# Mutating a minibinder against a molybdenum carrier

Target, the molybdenum carrier: MIQKVVTGGQTGAEQAAWVAARRAGIVTAGYMPHGFLTEDGPAPRVGALYGAIEFPMDDARRIRANLRRADGLFWFGDPDSTEAADTFAACRELAKPFLTINPGFTPPAEVVAWLSVFETATLVVAGDRASRAPRIGPLVEAFLDRTFAALRRAGMRDK

Starting design, a 64-residue minibinder: SAAEEERAKRRVLAAARREARERYPDDPEKRRLALSFLDKLAASISNAEQVQKIHDILLEHLDQ

Here is the predicted structure of the unmutated complex.
């Protein structure tokens, strides 16, 4: 069962994952860029709300620091973008399994099936920022709300 | 070896794709979901047994 959701606090998919995790009673955390920077500017209040820590080094090291504390990663959005490729390369380098998700039509059953093999207590969420996918935030929130509910039901049946 | 695991993964994927096509002859949406999911697994997972297990579990859910 997922016990912690880690993101970098960026607009779009990453902040949406924190919102959904909080609704599900799942602990939130993560390393945010220096200055708690997002594409909308510094967001120290967002960082404080979700238990994030400012990271002093570059983005490549920050992503890896988040991944080292995780068991797996979900990517929401365009899996062919440069940011996706960099994220997947970091996952492969650190031997962390990852799943690509289109929050608009991927059924939660795919996530449940994936998690049955990749036991994930600490999940990193990455994905498109709001400027590249303006609707990504609400879609990721809705998808994760459904997925966390489905995981609770699946966990009850396995008992 | 890595070469043996890659061959095993290819064999698993080929069988799984054939199974998805045969299992849902009258349900093109379930067939499409199963096939697209196998494409995702092929891109991200190197272990053939993991691919097989995840595929089987998805089909279990789709059959409900």
């Amino acid at each position: 069962m997922i016990q912690k959701v880690v993101t970098g606090g960026q607009t779009g998919a990453e902040q949406a994952a924190w919102v959904a995790a909080r609704r599900a009673g799942i602990v939130t955390a993560g390393y945010m860029p220096h200055g708690f920077l997002t594409e909308d500017g510094p967001a120290p209040r967002v960082g404080a709300l979700y238990g994030a820590i400012e990271f002093p080094m570059d983005d490549a090291r920050r992503i890896r620091a988040n991944l080292r504390r995780a068991d797996g990663l979900f990517w929401f959005g365009d899996p062919d973008s440069t940011e996706a490729a960099d994220t997947f390369a970091a996952c492969r380098e650190l031997a962390k399994p990852f799943l690509t998700i289109n929050p608009g039509f991927t059924p939660p059953a795919e996530v449940v099936a994936w998690l049955s093999v990749f036991e994930t207590a600490t999940l990193v969420v990455a994905g498109d920022r709001a400027s590249r996918a303006p609707r990504i935030g609400p879609l990721v929130e809705a998808f994760l709300d459904r997925t966390f509910a489905a995981l609770r039901r699946a966990g009850m049946r396995d008992k | 070896s890595a070469a043996e695991e890659e061959r095993a993964k290819r064999r698993v994927l080929a069988a799984a794709r054939r199974e998805a096509r045969e299992r849902y002859p009258d349900d093109p949406e379930k067939r499409r979901l199963a096939l697209s999911f196998l494409d995702k697994l092929a891109a991200s997972i190197s272990n053939a047994e993991q691919v097989q297990k995840i595929h089987d579990i998805l089909l279990e859910h789709l059959d409900q």

The site centers on a target helix carrying Ala109, Glu110, Ala113, Trp114 and Val117, flanked by the loop residues Pro107 and Phe118 and a strand carrying Phe98 and Thr100. The surface is largely hydrophobic, with a negative charge at Glu110. The binder meets it with helix 2, helix 3 and the loop between them.

Nothing here is measured; all structures and outcomes are predicted. Each round mutates the working design, meaning the best binder so far. All mutations are in the binder, and residues numbered above 64 belong to the target.

## Round 1: Phe37 to Arg

Here Phe37 to Arg lowers predicted binding. Phe37, on helix 2, rests against target Glu110. Arginine could in principle pair with that glutamate, but the variant cannot be placed reliably on the target. The ring's packing may matter more than a complementary charge.

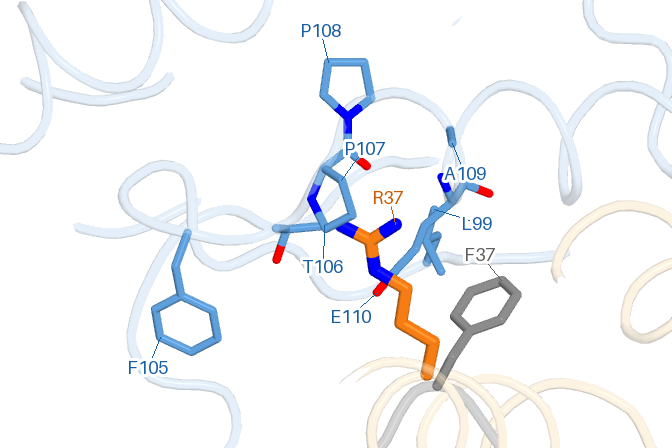
Phe37 to Arg overlaid on the earlier pose, with the old side chain gray, the new one orange and target residues, including Leu99, Pro107 and Glu110, blue. Here and below, any dashes link polar atoms that lie close in one sampled model; some don't hold up in repeat predictions, and the text doesn't count them.

## Round 2: Lys40 to Leu

Against the target, Lys40 to Leu makes for a far worse predicted binder. Lys40, on helix 2, forms a salt bridge with target Glu110 and a hydrogen bond to the backbone of Thr100. The variant's binding geometry is uncertain, but a leucine side chain can make neither interaction.

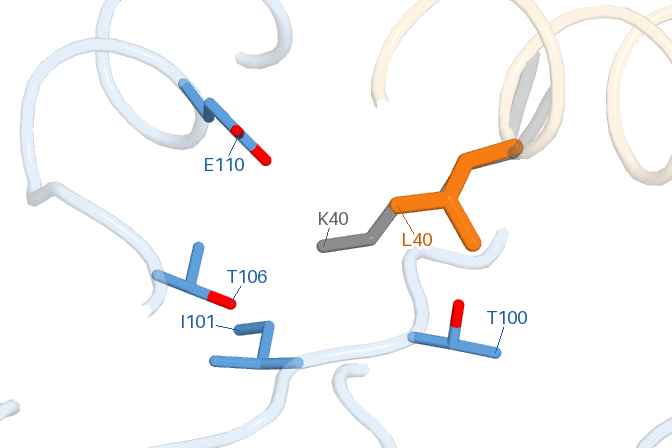
Lys40 to Leu overlaid on the earlier pose, near target Thr100 and Glu110.

## Round 3: Lys40 to Asn

With Lys40 to Asn, the binder is predicted to bind much more weakly than the working design. Again no dependable complex emerges. Asparagine can donate hydrogen bonds but is short and neutral, which suggests that linking target Thr100 and Glu110 takes lysine's reach, its charge or both.

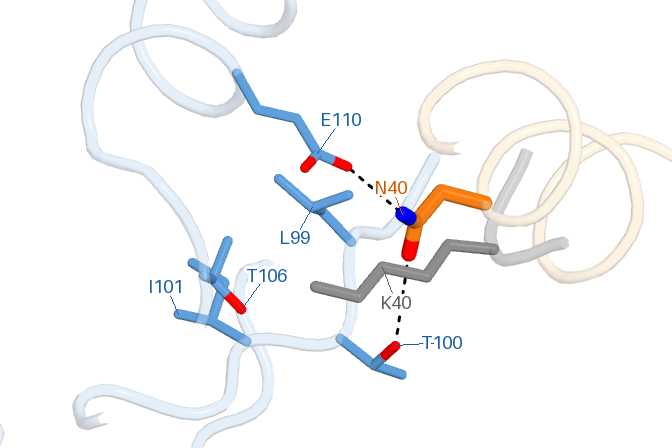
Lys40 to Asn, with target Leu99, Thr100 and Glu110.

## Round 4: Gln50 to Ala and Leu58 to Val

Against the working design, Gln50 to Ala with Leu58 to Val loses on predicted binding. Both sit on helix 3, where Gln50 touches target Val117 and Phe118, and Leu58 covers Ala109 and Glu110. Shorter side chains may leave gaps, though the new contacts are uncertain and neither mutation can be blamed alone.

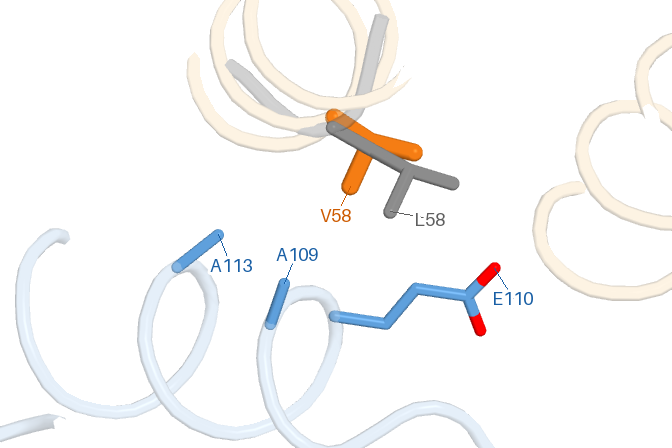
Leu58 to Val, with target Ala109, Glu110 and Ala113.

## Round 5: His61 to Leu

Here His61 to Leu raises predicted binding. Near the end of helix 3, histidine reaches only target Ala109, whereas leucine also meets Val112 and Ala113. An aliphatic side chain plausibly suits this nonpolar patch better than a polar ring does. Leu61 joins the working design.

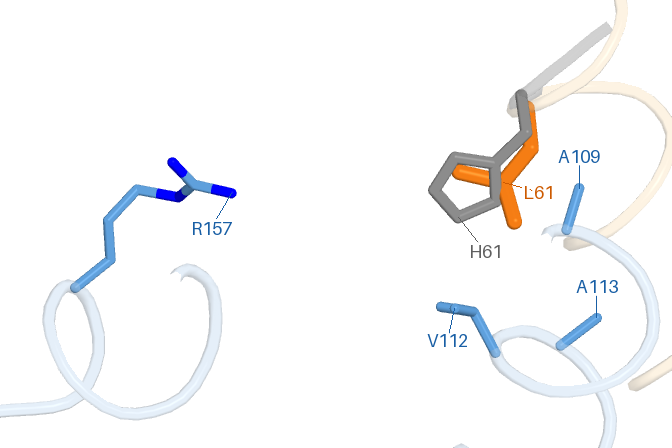
His61 to Leu, with target Ala109, Val112 and Ala113.

## Round 6: Phe37 to Arg, with Leu61 in place

Phe37 to Arg now makes for a far worse predicted binder. It removes the ring that lies against target Glu110 and, as in round 1, leaves no trustworthy placement. The added packing on helix 3 apparently cannot make up for this change on helix 2.

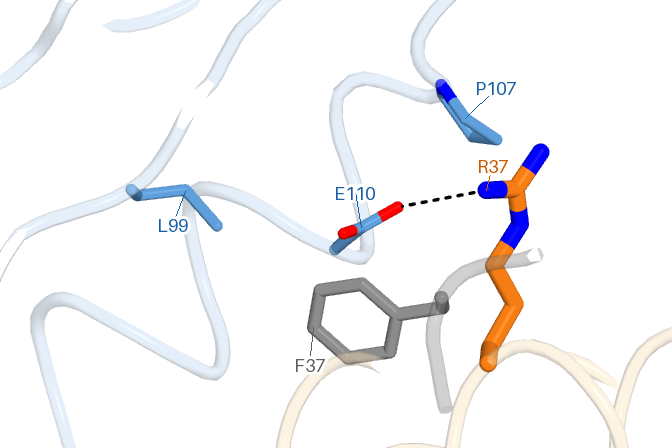
Phe37 to Arg, with target Leu99, Pro107 and Glu110.

## Round 7: Gln50 to Leu

The Gln50 to Leu variant is expected to bind far more weakly than the working design. Leucine touches target Val117 and Phe118, just as glutamine does. Elsewhere, binder Phe37 gains contact with target Ala113, and Ser44 gains a hydrogen bond to the backbone of Phe98. These contacts do not explain the loss, but the result cautions that hydrophobic neighbors do not always favor a more hydrophobic residue.

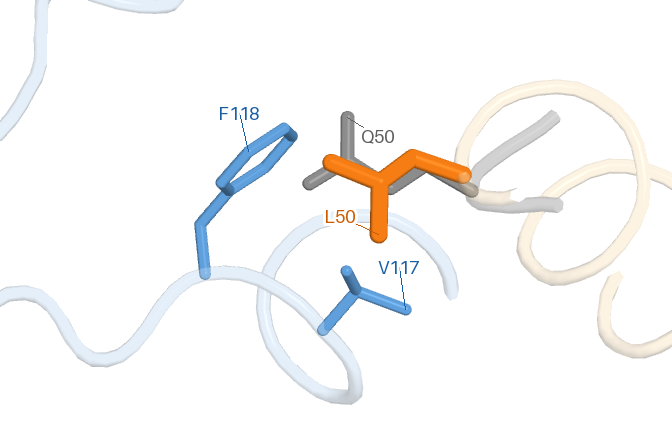
Gln50 to Leu, with target Val117 and Phe118.

## Round 8: Ala15 to Arg

Against the working design, Ala15 to Arg wins on predicted binding. Position 15 is on helix 1, and neither residue keeps up any contact with the target, so the interface offers no explanation. An indirect effect through the binder's fold or surface charge is possible. Arg15 is carried forward with Leu61.

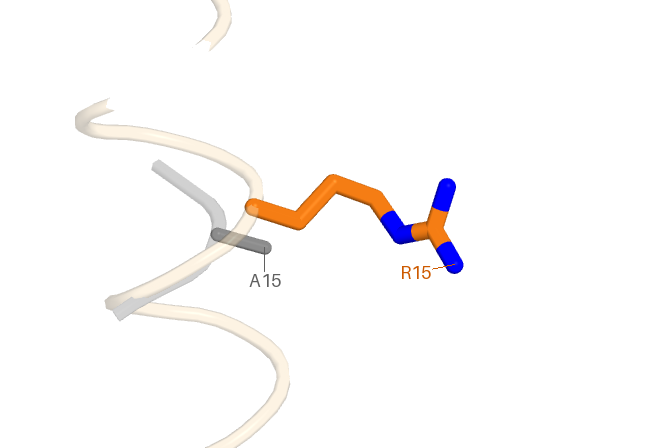
Ala15 to Arg, with no target residue near enough to draw.

## Round 9: Leu61 to Thr

Here Leu61 to Thr sharply lowers predicted binding. Threonine still touches target Ala109 but no longer reaches Val112. Histidine also misses that valine, so both comparisons point to the value of a nonpolar side chain that spans the patch. Threonine's weaker preference for helices may add to the cost.

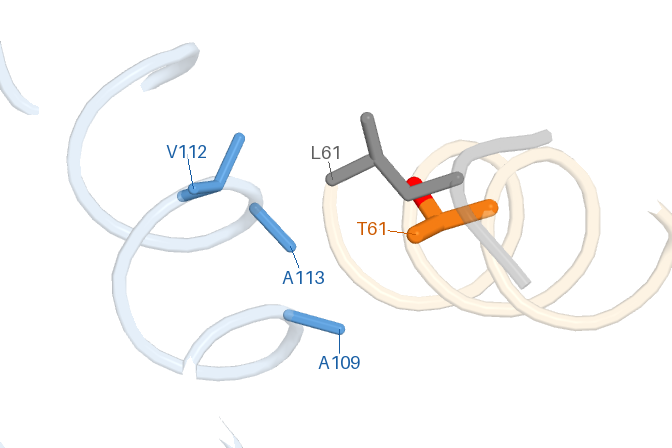
Leu61 to Thr, with target Ala109, Val112 and Ala113.

## Round 10: Ala43 to Glu

Against the target, Ala43 to Glu makes for a worse predicted binder. Ala43, on helix 2, only grazes target Arg92, while glutamate forms both a salt bridge and a backbone hydrogen bond with it. The added contacts leave the loss unexplained, although in general an exposed salt bridge may not repay the cost of shedding water and fixing flexible side chains.

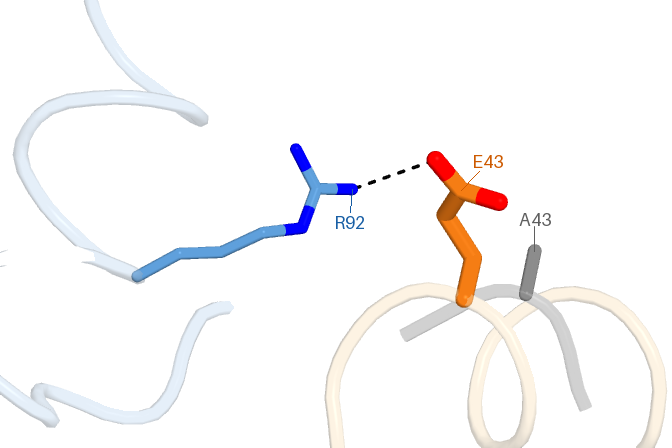
Ala43 to Glu, with target Arg92.

## Round 11: Leu33 to Gln and Leu58 to Val

With Leu33 to Gln and Leu58 to Val, the binder is computed to bind far more weakly than the working design. Leu33, on helix 2, lies against target Pro107, and Leu58 against Ala109 and Glu110. The variant has no reliable placement. Added polarity at one site and shorter reach at the other could each weaken packing, but their shares cannot be separated.

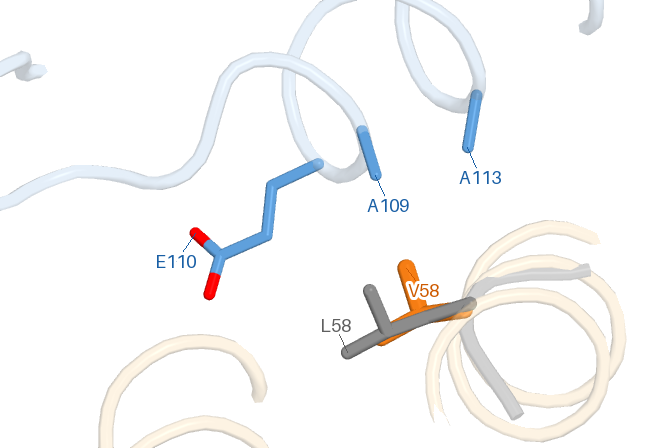
Leu58 to Val, beside target Ala109, Glu110 and Ala113.

## Round 12: Leu58 to Ala

Against the working design, Leu58 to Ala loses heavily on predicted binding. Alanine stays in touch with target Glu110 but gives up Ala109, and binder Lys40 loses its salt bridge to Glu110. Binder Leu62 picks up target Pro107 and Ala109, evidently without compensating. Leucine's bulk may help hold the binder where Lys40 can pair with the glutamate.

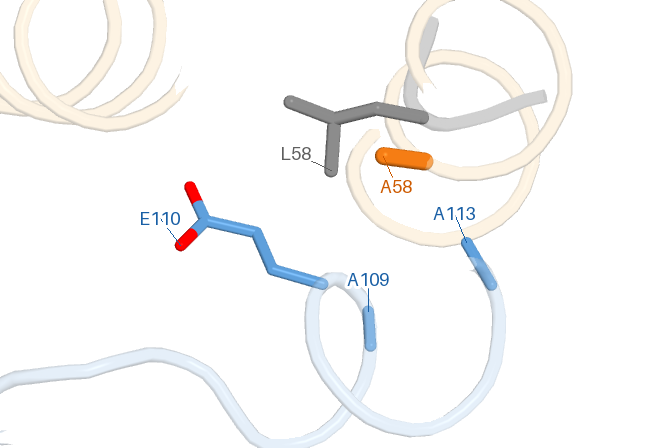
Leu58 to Ala, with target Ala109, Glu110 and Ala113.

## Round 13: Arg10 to Gln and Ile54 to Ala

Here Arg10 to Gln with Ile54 to Ala greatly lowers predicted binding. Ile54, on helix 3, nestles among target Ala113, Trp114, Val117 and Phe118, while alanine only skims that area. Binder Ile45 and Gln50 also lose Phe118, although Phe37 gains Ala113 and Trp114, and Lys40 gains Leu99. Position 10, on helix 1, has no lasting target contact either way. The loss of Ile54 is the likelier cause, but it is not isolated, and round 8 shows that helix 1 can matter.

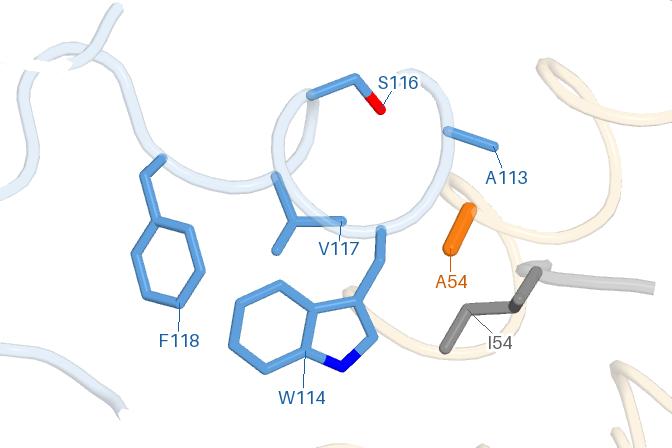
Ile54 to Ala, with target Ala113, Trp114, Val117 and Phe118.

## Round 14: Ile54 to Tyr and Ile57 to Phe

Together, Ile54 to Tyr and Ile57 to Phe make for a much worse predicted binder. Ile54 fills the hydrophobic patch around target Trp114, and Ile57, a helical turn away, touches Ala113. The variant's own contacts cannot be assigned with confidence. One or both rings may be too bulky for the space between the helices.

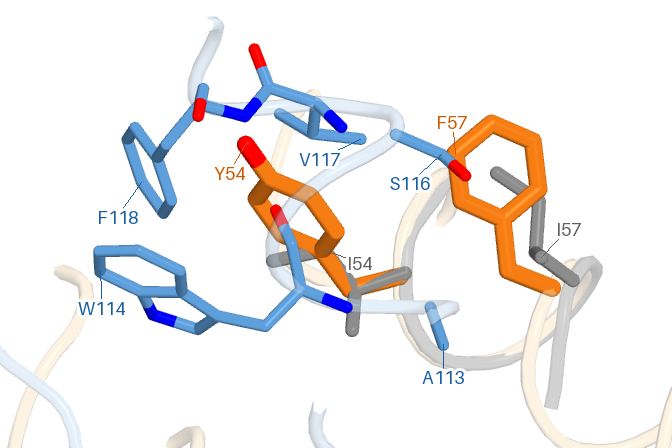
Ile54 to Tyr and Ile57 to Phe overlaid on the earlier pose, near target Ala113, Trp114, Val117 and Phe118.

## Round 15: Ser44 to Asn and Ile45 to Thr

With Ser44 to Asn and Ile45 to Thr, the binder is predicted to bind far more weakly than the working design. Both lie in the loop. Asn44 keeps serine's contact with target Phe98 and adds a hydrogen bond to its backbone. Position 45 leaves target Phe118 for Arg92 and Lys96, hydrogen bonding to the Lys96 backbone. The new polar contacts may not repay the lost hydrophobic one, though either mutation could be responsible.

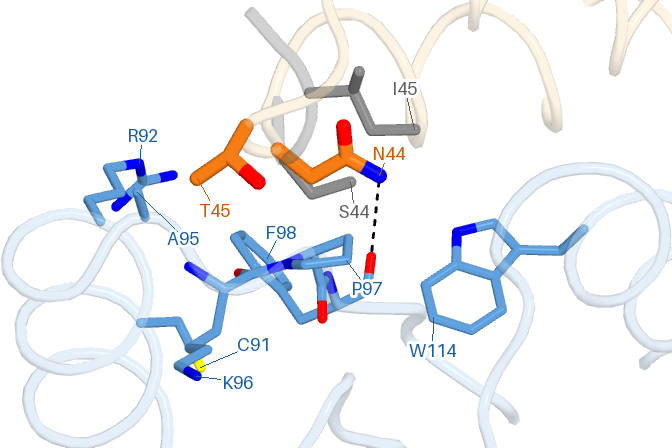
Ser44 to Asn and Ile45 to Thr, with the old binder overlaid on the new pose, near target Arg92, Lys96 and Phe98.

## Round 16: Ile45 to Pro and Ile57 to Val

Against the working design, Ile45 to Pro with Ile57 to Val wins by a wide margin on predicted binding. Where Ile45 touches target Phe118, proline lies against Arg92, Ala95, Lys96, Pro97 and Phe98. Val57 keeps the contact with Ala113, and binder Phe37 gains target Leu99. Proline's ring may stiffen the binder's loop while fitting against the target's, though this round alone cannot divide the credit. Both mutations enter the working design.

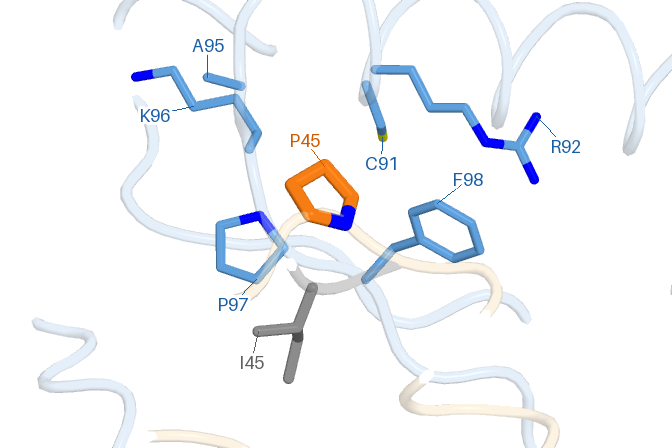
Ile45 to Pro, with the old binder overlaid on the new pose, near target Arg92, Ala95, Lys96, Pro97 and Phe98.

## Round 17: Val57 to Ile

Here Val57 to Ile keeps predicted binding about steady. Either side chain rests on target Ala113. Because this reversal leaves Pro45 in place and preserves the advantage, it points to proline as the source of the gain in round 16. The working design keeps Val57.

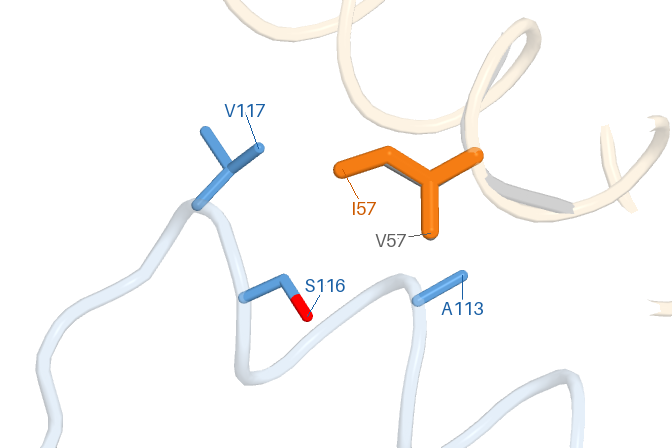
Val57 to Ile, with target Ala113, Ser116 and Val117.

## Round 18: Ala43 to Ile

Against the target, Ala43 to Ile makes for a binder of about unchanged predicted strength. In the working design, Ala43 now hydrogen bonds through its backbone to target Arg92. Isoleucine keeps that bond and adds contact with Phe98, to no clear benefit. Ala43 stays.

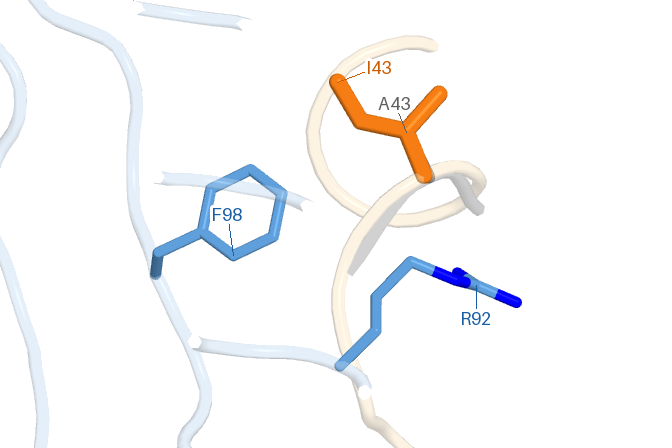
Ala43 to Ile, with target Arg92 and Phe98.

## The final design

The best design is the one from round 16, carrying Ala15 to Arg, Ile45 to Pro, Ile57 to Val and His61 to Leu. It is predicted to bind far better than the starting design, and its interface is modelled with confidence.

Final sequence: SAAEEERAKRRVLARARREARERYPDDPEKRRLALSFLDKLAASPSNAEQVQKIHDVLLELLDQ

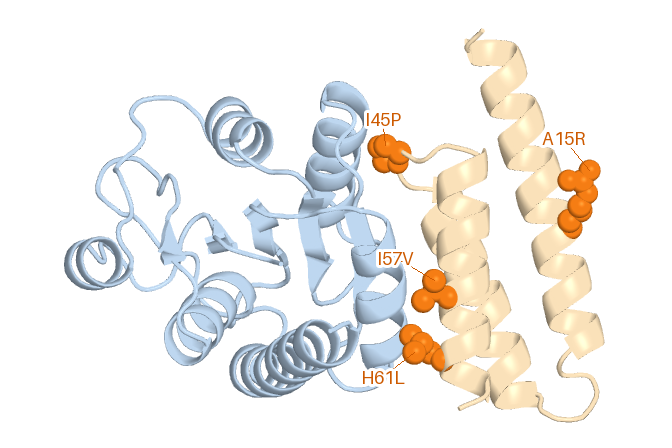
The whole final complex, with the target pale blue, the binder pale orange and the side chains that differ from the start as orange spheres.

## What this target wants from a binder

On helix 2, the predictions favor lysine at 40, long and charged enough to link target Glu110 with the Thr100 backbone. Nonpolar packing lies alongside it, with Phe37 on target Leu99 and Glu110, and Leu33 on Pro107 and Glu110. In the loop they favor proline at 45, set against target Arg92 and Ala95 to Phe98, while Ser44 hydrogen bonds to the Phe98 backbone.

On helix 3 they favor medium-sized aliphatic side chains: Ile54 among target Ala113, Trp114, Val117 and Phe118, Leu58 over Ala109 and Glu110, and Leu61 reaching Ala109 and Val112. Position 57 accepts valine or isoleucine, much as 43 on helix 2 accepts alanine or isoleucine. Glutamine is preferred to leucine at 50, and arginine to alanine at 15, for reasons the contacts do not reveal.

The predictions argue against leucine or asparagine at 40, arginine at 37, glutamate at 43, alanine at 58, and histidine or threonine at 61. Shrinking or enlarging Ile54 also looks unfavorable, as does Asn44 with Thr45, though that evidence comes only from paired mutations. Overall they favor close nonpolar fit around the Lys40 salt bridge, and extra contacts alone do not ensure stronger predicted binding.